# Substitutions in an antibody against an eL8/eL30/eS12/Gadd45 domain protein

A phenylalanine on one target helix lay against a cluster of hydrophobic side chains from the starting antibody's heavy chain (HC), while the light chain (LC) met basic residues in the target's loops. The target was a ribosomal protein eL8/eL30/eS12/Gadd45 domain-containing protein from the Terrabacteria group. All structures and outcomes came from comparing computed models, not from measurement.

Target sequence: MNKGALGLAYAARKVVIGQEEVVKALQKKQLHLVLLATDASDNTTKKIKDKTNTYQIQLIHTHTSLDISSAIGKKNIKVIGIKDKGFSMMLK

Starting antibody Fv: VH: QVQLVQSGAEVKKPGSSVKVSCKASGGISEEYMSSWVRQAPGQGLEYLGYIVSFVDLKNYNEKFKGRVTITADKSTSTAYMELSSLRSEDTAVYYCARNGSDDEDYYGPMAVWGQGTMVTVSS VL: DVVMTQSPLSLPVTLGQPASISCRSSQSLSDDYDDDFLNWFQQRPGQSPRRLIYKAYDRDSGVPDRFSGSGSGTDFTLKISRVEAEDVGVYYCMQDRYDPWTFGQGTKLEIK

Co-folded model of the target and the binder:
Amino acid sequence: MNKGALGLAYAARKVVIGQEEVVKALQKKQLHLVLLATDASDNTTKKIKDKTNTYQIQLIHTHTSLDISSAIGKKNIKVIGIKDKGFSMMLK
Amino acid sequence: QVQLVQSGAEVKKPGSSVKVSCKASGGISEEYMSSWVRQAPGQGLEYLGYIVSFVDLKNYNEKFKGRVTITADKSTSTAYMELSSLRSEDTAVYYCARNGSDDEDYYGPMAVWGQGTMVTVSS
Amino acid sequence: DVVMTQSPLSLPVTLGQPASISCRSSQSLSDDYDDDFLNWFQQRPGQSPRRLIYKAYDRDSGVPDRFSGSGSGTDFTLKISRVEAEDVGVYYCMQDRYDPWTFGQGTKLEIK
Repeated sequence: MNKGALGLAYAARKVVIGQEEVVKALQKKQLHLVLLATDASDNTTKKIKDKTNTYQIQLIHTHTSLDISSAIGKKNIKVIGIKDKGFSMMLK
Repeated sequence: QVQLVQSGAEVKKPGSSVKVSCKASGGISEEYMSSWVRQAPGQGLEYLGYIVSFVDLKNYNEKFKGRVTITADKSTSTAYMELSSLRSEDTAVYYCARNGSDDEDYYGPMAVWGQGTMVTVSS
Repeated sequence: DVVMTQSPLSLPVTLGQPASISCRSSQSLSDDYDDDFLNWFQQRPGQSPRRLIYKAYDRDSGVPDRFSGSGSGTDFTLKISRVEAEDVGVYYCMQDRYDPWTFGQGTKLEIK
């Protein structure tokens, strides 16, 4: 994962953090990509997979919570949505 | 360590434009956020805007949005700030700054600063 | 815009004594993940600003451990446990949670 690009997307306010906020952003068609931690709970994993499929948004489910969280200087982030096409292309 | 070197001091007439360059060197990522801040003589710091170099994503302080243009040249690791329709109130030192990062992690905004560029606006 | 208010604006300190600078924001700088989007900068006479602290608490590399940040939400403090001659300068807080990013007015630290 390009942690630098994710960190910059965060700094530029082009990310949405957390299950509820990501689902809301999917419903508003604001996202180009979703990152889901491999160590997210089964409930979170199922919900995010279902929602990203419903709204036809690409899902990346290959990175741990540690990798995702450290890129933006946080802890325990399980789900993050990308609001910008340019950043989403760098993160795919 | 990353170093930011800015272009030299400029003296400008009211109504003209100025373009300040900010070149980075020393062990840098090509992916960065370049921020711009100014300081009028004897005054505090004022945020102008930023650019994210690889996606050409820009954010401007609304106070300056109509007069400030920020660009980047990724191939030369150089960011530029252009301020148009200059007034005497625009006399200030203009700084560039970059976000903090190591190889893979973000460490907040404005971690590394250029030396500053004095822009003097006088008739 | 988020207003950042520093106190005091002028801070004369005896060498070796502690100093404390307050920064208050007009809106909360905390997110739901306990991060505070508050930065501290030092500007020595005739120099560019230098970041001391980001995320309210995290000292930059090379910043002495006598500098520490504290606070949360709307109220933040920069502390210098023992002031040294090299600490003379102006200190600014800055928030990076809301557009546009905004600075406090600055606190001039002087040795009496």

Numbering is sequential along each chain. Antibody residues carry HC or LC, and unprefixed residues belong to the target.

1. The first mutant was HC p.Leu57Phe/HC p.Glu104Arg/LC p.Lys55Phe. HC Leu57 had rested against Lys14 and Phe87, HC Glu104 had grazed Lys3 and Ala71, and LC Lys55 had hydrogen-bonded to the Gly73 backbone. The mutant was predicted to bind more weakly than the starting design, which remained the running best. It could not be placed reliably on the target, leaving the cause open.

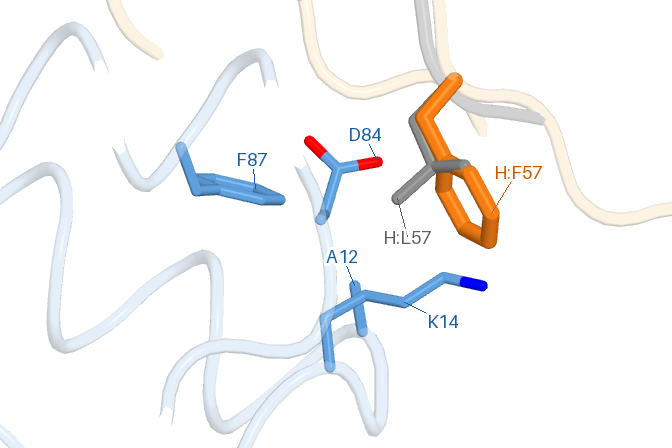
HC p.Leu57Phe near Lys14, Asp84 and Phe87, with the old side chain gray, the new one orange and target residues blue. Only one of the repeated predictions is pictured each time, with dashes for its possible hydrogen bonds; the discussion ignores those that don't recur across predictions.

2. HC p.Met33Leu/LC p.Asp31Tyr replaced a methionine lying against Ala11 and Ala12 and an aspartate salt-bridged to Lys74. The pair was predicted to destabilize the complex greatly and was dropped. No dependable binding geometry emerged. Branched leucine may have fitted the alanines less well than flexible methionine, or the tyrosine may have been too bulky.

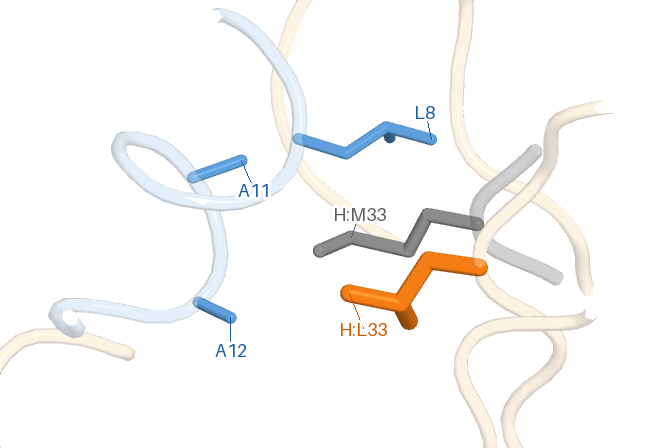
HC p.Met33Leu beside Leu8, Ala11 and Ala12.

3. HC p.Leu57Asp/LC p.Asp31Ser changed the leucine on Lys14 and Phe87 and the aspartate paired with Lys74. Predicted binding was essentially unchanged, so the starting design stayed. HC Asp57 still touched Phe87 and formed a salt bridge with Lys14, but sat near the like-charged Asp84, while LC Ser31 made no lasting contact. Electrostatic gains and losses plausibly cancelled.

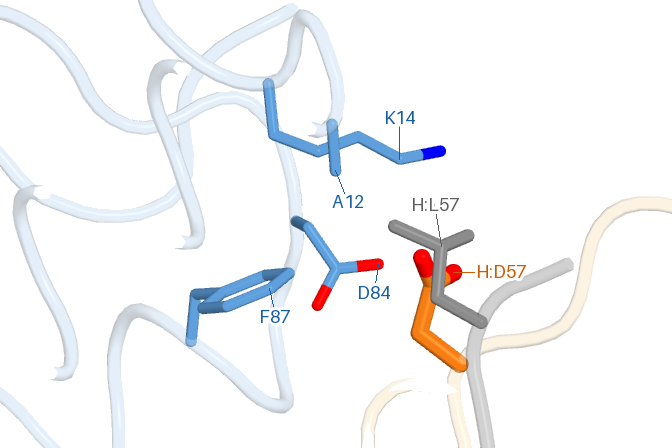
HC p.Leu57Asp among Lys14, Asp84 and Phe87.

4. In LC p.Asp32Asn/LC p.Asp34Gly/LC p.Arg97Gln, neither aspartate had made a steady contact, and the arginine had hydrogen-bonded through its backbone to Arg13. This mutant was predicted to bind more tightly and became the running best. LC Gln97 hydrogen-bonded to Arg13, HC Asn99 reached Leu8, and HC Tyr50 eased away from Ala12. Removing a positive charge beside Arg13 may have relieved repulsion, although no substitution was tested alone.

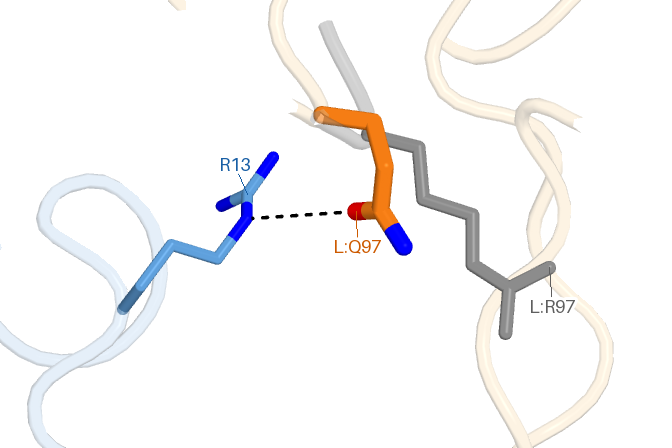
LC p.Arg97Gln next to Arg13.

5. Next came HC p.Phe54Leu/HC p.Asn99Asp/LC p.Asp96Pro. HC Phe54 had covered Ala5, Leu8, Phe87 and Met90, HC Asn99 had touched Leu8, and LC Asp96 had held Arg13 by a salt bridge and a backbone hydrogen bond. Weaker binding was predicted, and the running best stood. HC Leu54 retained only Ala5 and Met90, and the other new residues merely brushed their partners. Any of these losses could have contributed.

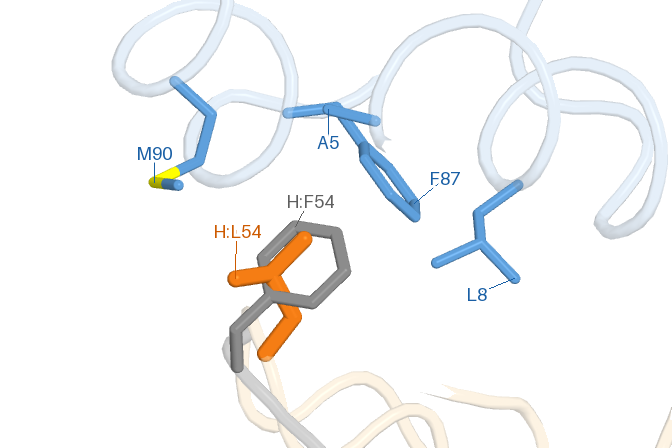
HC p.Phe54Leu with Ala5, Leu8, Phe87 and Met90.

6. HC p.Phe54Val/LC p.Asp31Phe/LC p.Trp101Val altered the same phenylalanine, an aspartate bonded to Tyr10 and Lys74, and a tryptophan skimming Ala11. The set was predicted to destabilize the complex and was discarded. HC Val54 reached only Met90, LC Phe31 leaned on Tyr10 without the polar bonds, and LC Val101 had no steady partner. Contacts gained elsewhere apparently failed to compensate.

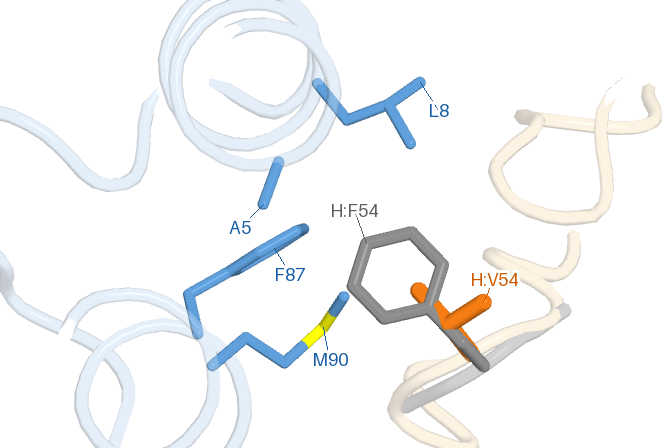
HC p.Phe54Val with Ala5, Leu8, Phe87 and Met90.

7. HC p.Ile28Thr/HC p.Tyr106Gly exchanged an isoleucine without steady target contact and a tyrosine lying on Gly7 and Ala11. The predicted effect was neutral, and neither substitution was kept. Neither new residue engaged the target, but HC Tyr107 settled against Ile72 and Gly73 and hydrogen-bonded to the Ser70 backbone. The neighboring ring may thus have made up for the missing one.

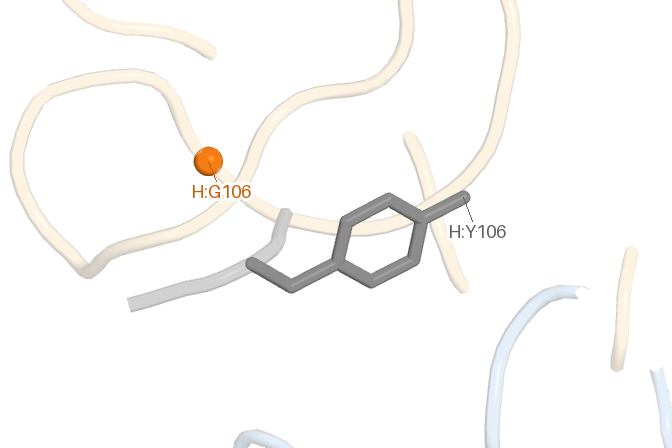
HC p.Tyr106Gly, with the old binder laid onto the new pose and no target residue near enough to draw.

8. HC p.Val52Ile/HC p.Phe54Ile involved two CDR-H2 residues that had shared Phe87, the phenylalanine also spanning Ala5, Leu8 and Met90. Together the substitutions were predicted to stabilize the complex, and both were carried forward. HC Ile52 kept Phe87, while HC Ile54 touched only Met90, now joined there by HC Val55. The aliphatic cluster may have fitted the helix better as a whole, though the contacts alone did not explain the gain.

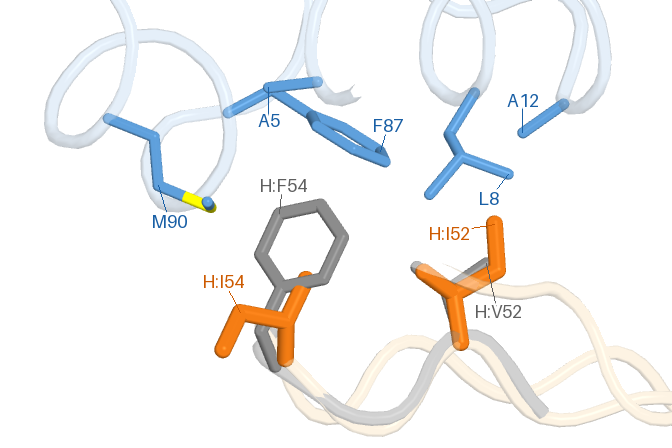
HC p.Val52Ile/HC p.Phe54Ile with Ala5, Leu8, Phe87 and Met90.

9. HC p.Tyr32Asp/HC p.Ile54Val replaced a tyrosine at the edge of Leu8 and the isoleucine on Met90. The mutant was predicted to bind more weakly and was set aside. Both positions kept their contacts, but HC Glu31 lost its hydrogen bond to Asn2. An adjacent negative charge may have displaced that glutamate, or valine may have buried less surface.

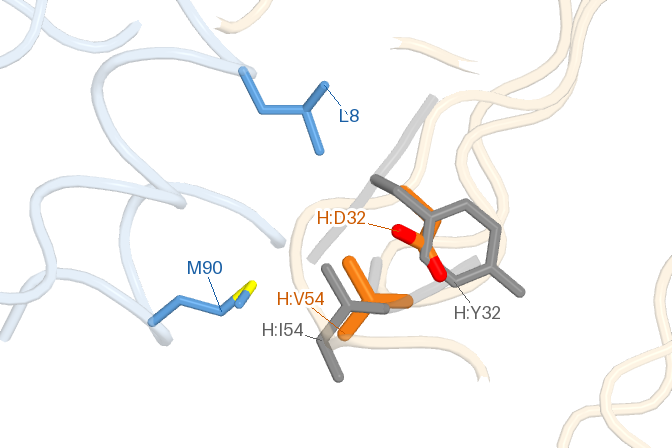
HC p.Tyr32Asp/HC p.Ile54Val near Leu8 and Met90.

10. In HC p.Met33Thr/HC p.Tyr106Phe/LC p.Tyr33Trp, the methionine had touched Ala11, the HC tyrosine Gly7 and Ala11, and the LC tyrosine Ile17, Lys74 and Ile77. Much weaker binding was predicted, leaving the running best in place. The model offered no trustworthy arrangement of the complex. Since HC position 106 had tolerated glycine, the lost methionine or the larger tryptophan seemed a likelier cause.

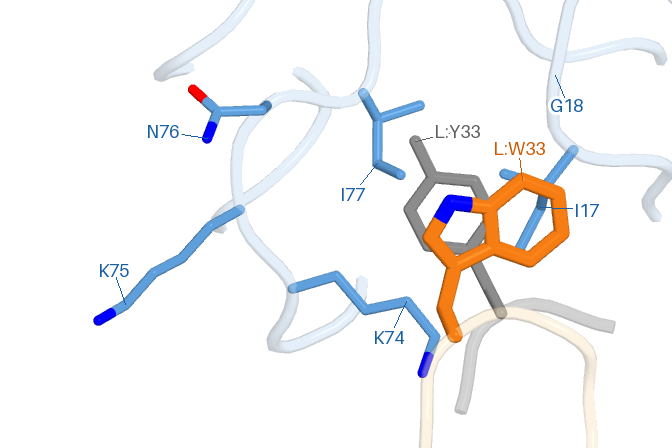
LC p.Tyr33Trp beside Ile17, Gly18, Lys74 and Ile77.

11. HC p.Tyr32His/HC p.Ile52Pro/LC p.Tyr33Trp changed the tyrosine grazing Leu8, the isoleucine on Phe87, and the tyrosine against Ile17, Lys74 and Ile77. The combination was predicted to destabilize the complex and was not retained. LC Trp33 added contact with Gly18 and hydrogen bonds to Ile17 and Lys74, and HC Pro52 still met Phe87. However, HC Glu31 released Asn2 and HC Val55 left Met90, suggesting that shifts in the HC loops outweighed the additions.

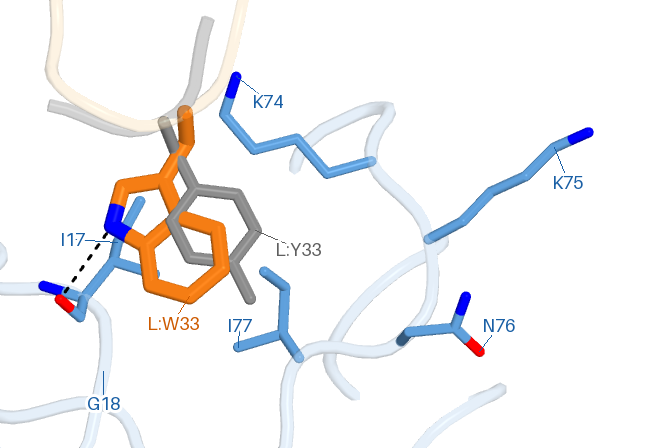
LC p.Tyr33Trp with Ile17, Gly18 and the stretch from Lys74 to Ile77.

12. HC p.Tyr50Asp/LC p.Asn32Gly replaced residues that had lightly touched Ala12 and Glu21, respectively. The mutant was predicted to bind far more weakly and was rejected. Neither new residue made a steady contact, but such small losses hardly explained the result. The tyrosine may have supported the surrounding loops, or glycine may have loosened CDR-L1.

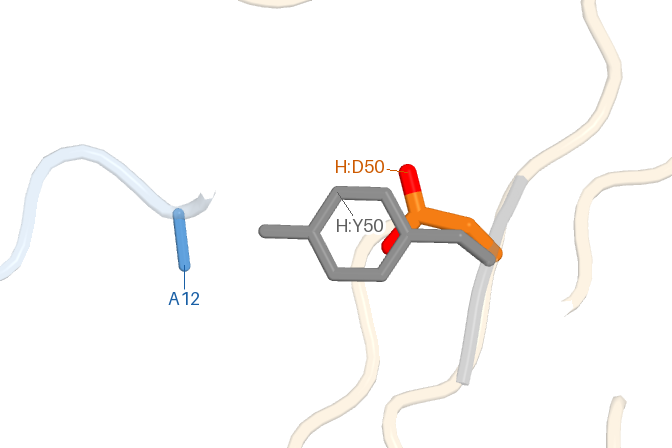
HC p.Tyr50Asp near Ala12.

13. HC p.Tyr32Leu/HC p.Ile52Tyr/LC p.Asp35Gln followed. HC Tyr32 had bordered Leu8, HC Ile52 had pressed on Phe87, and LC Asp35 had a hydrogen bond to Tyr10 and a salt bridge to Lys74. The substitutions were predicted to destabilize the complex severely, and none was kept. The placement was too uncertain to show contacts, but crowding beside Phe87 and loss of the charge pair were both plausible.

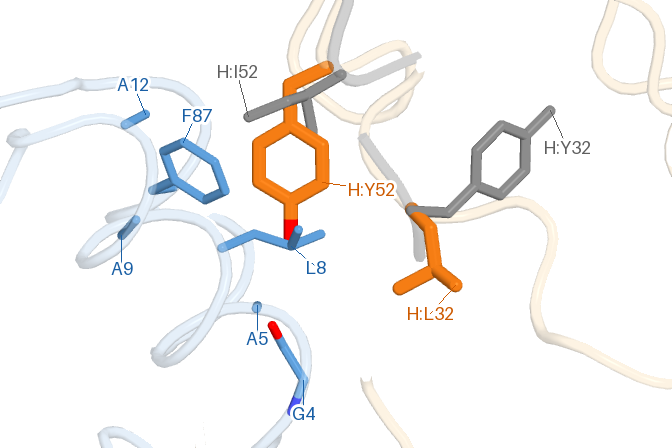
HC p.Tyr32Leu/HC p.Ile52Tyr with Ala5, Leu8, Ala12 and Phe87.

14. In HC p.Glu31Tyr/HC p.Tyr106Asp/LC p.Tyr33Ala, the glutamate had hydrogen-bonded to Asn2 and touched Gly4. HC Tyr106 had covered Gly7 and Ala11, and LC Tyr33 had met Ile17, Lys74 and Ile77. Tighter binding was predicted, making this the running best. HC Tyr31 kept the Asn2 bond and spread across Gly4, Ala5, Leu8 and Met90. HC Asp106 had no steady partner, HC Tyr107 reached Ala71 and Ile72, and LC Ala33 retained Ile17 and Lys74. The new ring probably helped by adding nonpolar contact while preserving a hydrogen bond, although its share was not isolated.

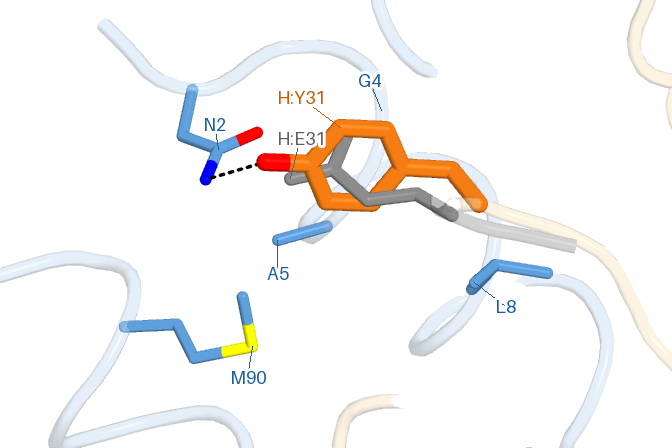
HC p.Glu31Tyr with Asn2, Gly4, Ala5, Leu8 and Met90.

15. HC p.Gly108Ser/LC p.Asp96Ser changed a glycine with no steady contact and the aspartate bonded to Arg13. The pair was predicted to stabilize the complex and was adopted. The serines only brushed Ala11 and Arg13, respectively. HC Tyr107 moved from Ala71 and Ile72 to Gly4 and Leu8, and HC Ile52 gained Leu8 as HC Tyr31 lost it. This repacking may have more than repaid the lost salt bridge.

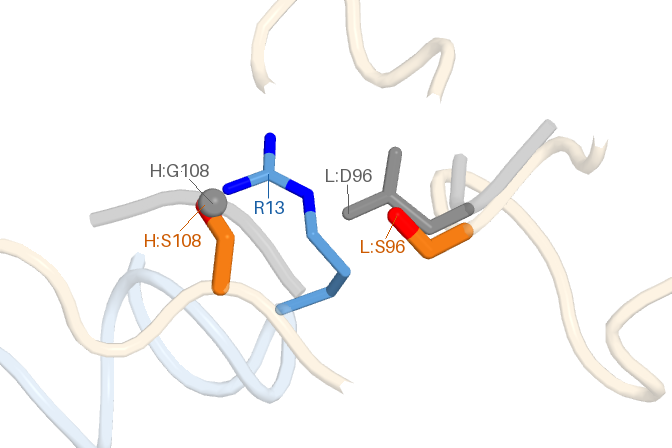
HC p.Gly108Ser/LC p.Asp96Ser, shown with Arg13.

Mutant 15 was the overall best, combining the substitutions of mutants 4, 8, 14 and 15. Its interface was modelled with confidence, and it was predicted to bind far more tightly than the starting design.

Final sequence: VH: QVQLVQSGAEVKKPGSSVKVSCKASGGISEYYMSSWVRQAPGQGLEYLGYIISIVDLKNYNEKFKGRVTITADKSTSTAYMELSSLRSEDTAVYYCARNGSDDEDDYSPMAVWGQGTMVTVSS VL: DVVMTQSPLSLPVTLGQPASISCRSSQSLSDNAGDDFLNWFQQRPGQSPRRLIYKAYDRDSGVPDRFSGSGSGTDFTLKISRVEAEDVGVYYCMQSQYDPWTFGQGTKLEIK

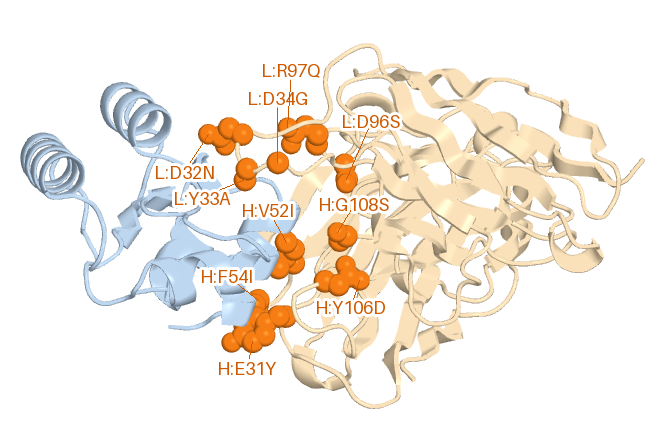
The whole final complex, with the target pale blue, the binder pale orange and side chains that differ from the start as orange spheres.

On the target's helices, the predictions favored a largely hydrophobic HC surface. Tyrosines at HC positions 31 and 107 covered the stretch from Gly4 to Leu8, where small target residues leave room for rings, and the former also hydrogen-bonded to Asn2. Branched aliphatic HC Ile52, HC Ile54 and HC Val55 together covered Leu8, Phe87 and Met90, with HC Met33 on Ala12 and HC Leu57 on Lys14.

Around Tyr10 and the basic loops, they favored mostly polar LC partners: acidic LC Asp31 and LC Asp35 for Tyr10, Arg13 and Lys74, and neutral amides at LC Gln97 for Arg13 and LC Asn32 for the Ile17 backbone. LC Phe37 supplied a ring against Tyr10 and Arg13, while small residues sufficed at LC positions 33 and 96.

The predictions disfavored mutants that replaced HC Tyr32, HC Met33, HC Tyr50 or LC Asp35. The same held for proline or tyrosine at HC position 52, leucine or valine at HC position 54, an aromatic ring at LC position 31, and tryptophan at LC position 33. Because every mutant combined substitutions, these preferences remain inferences about individual positions.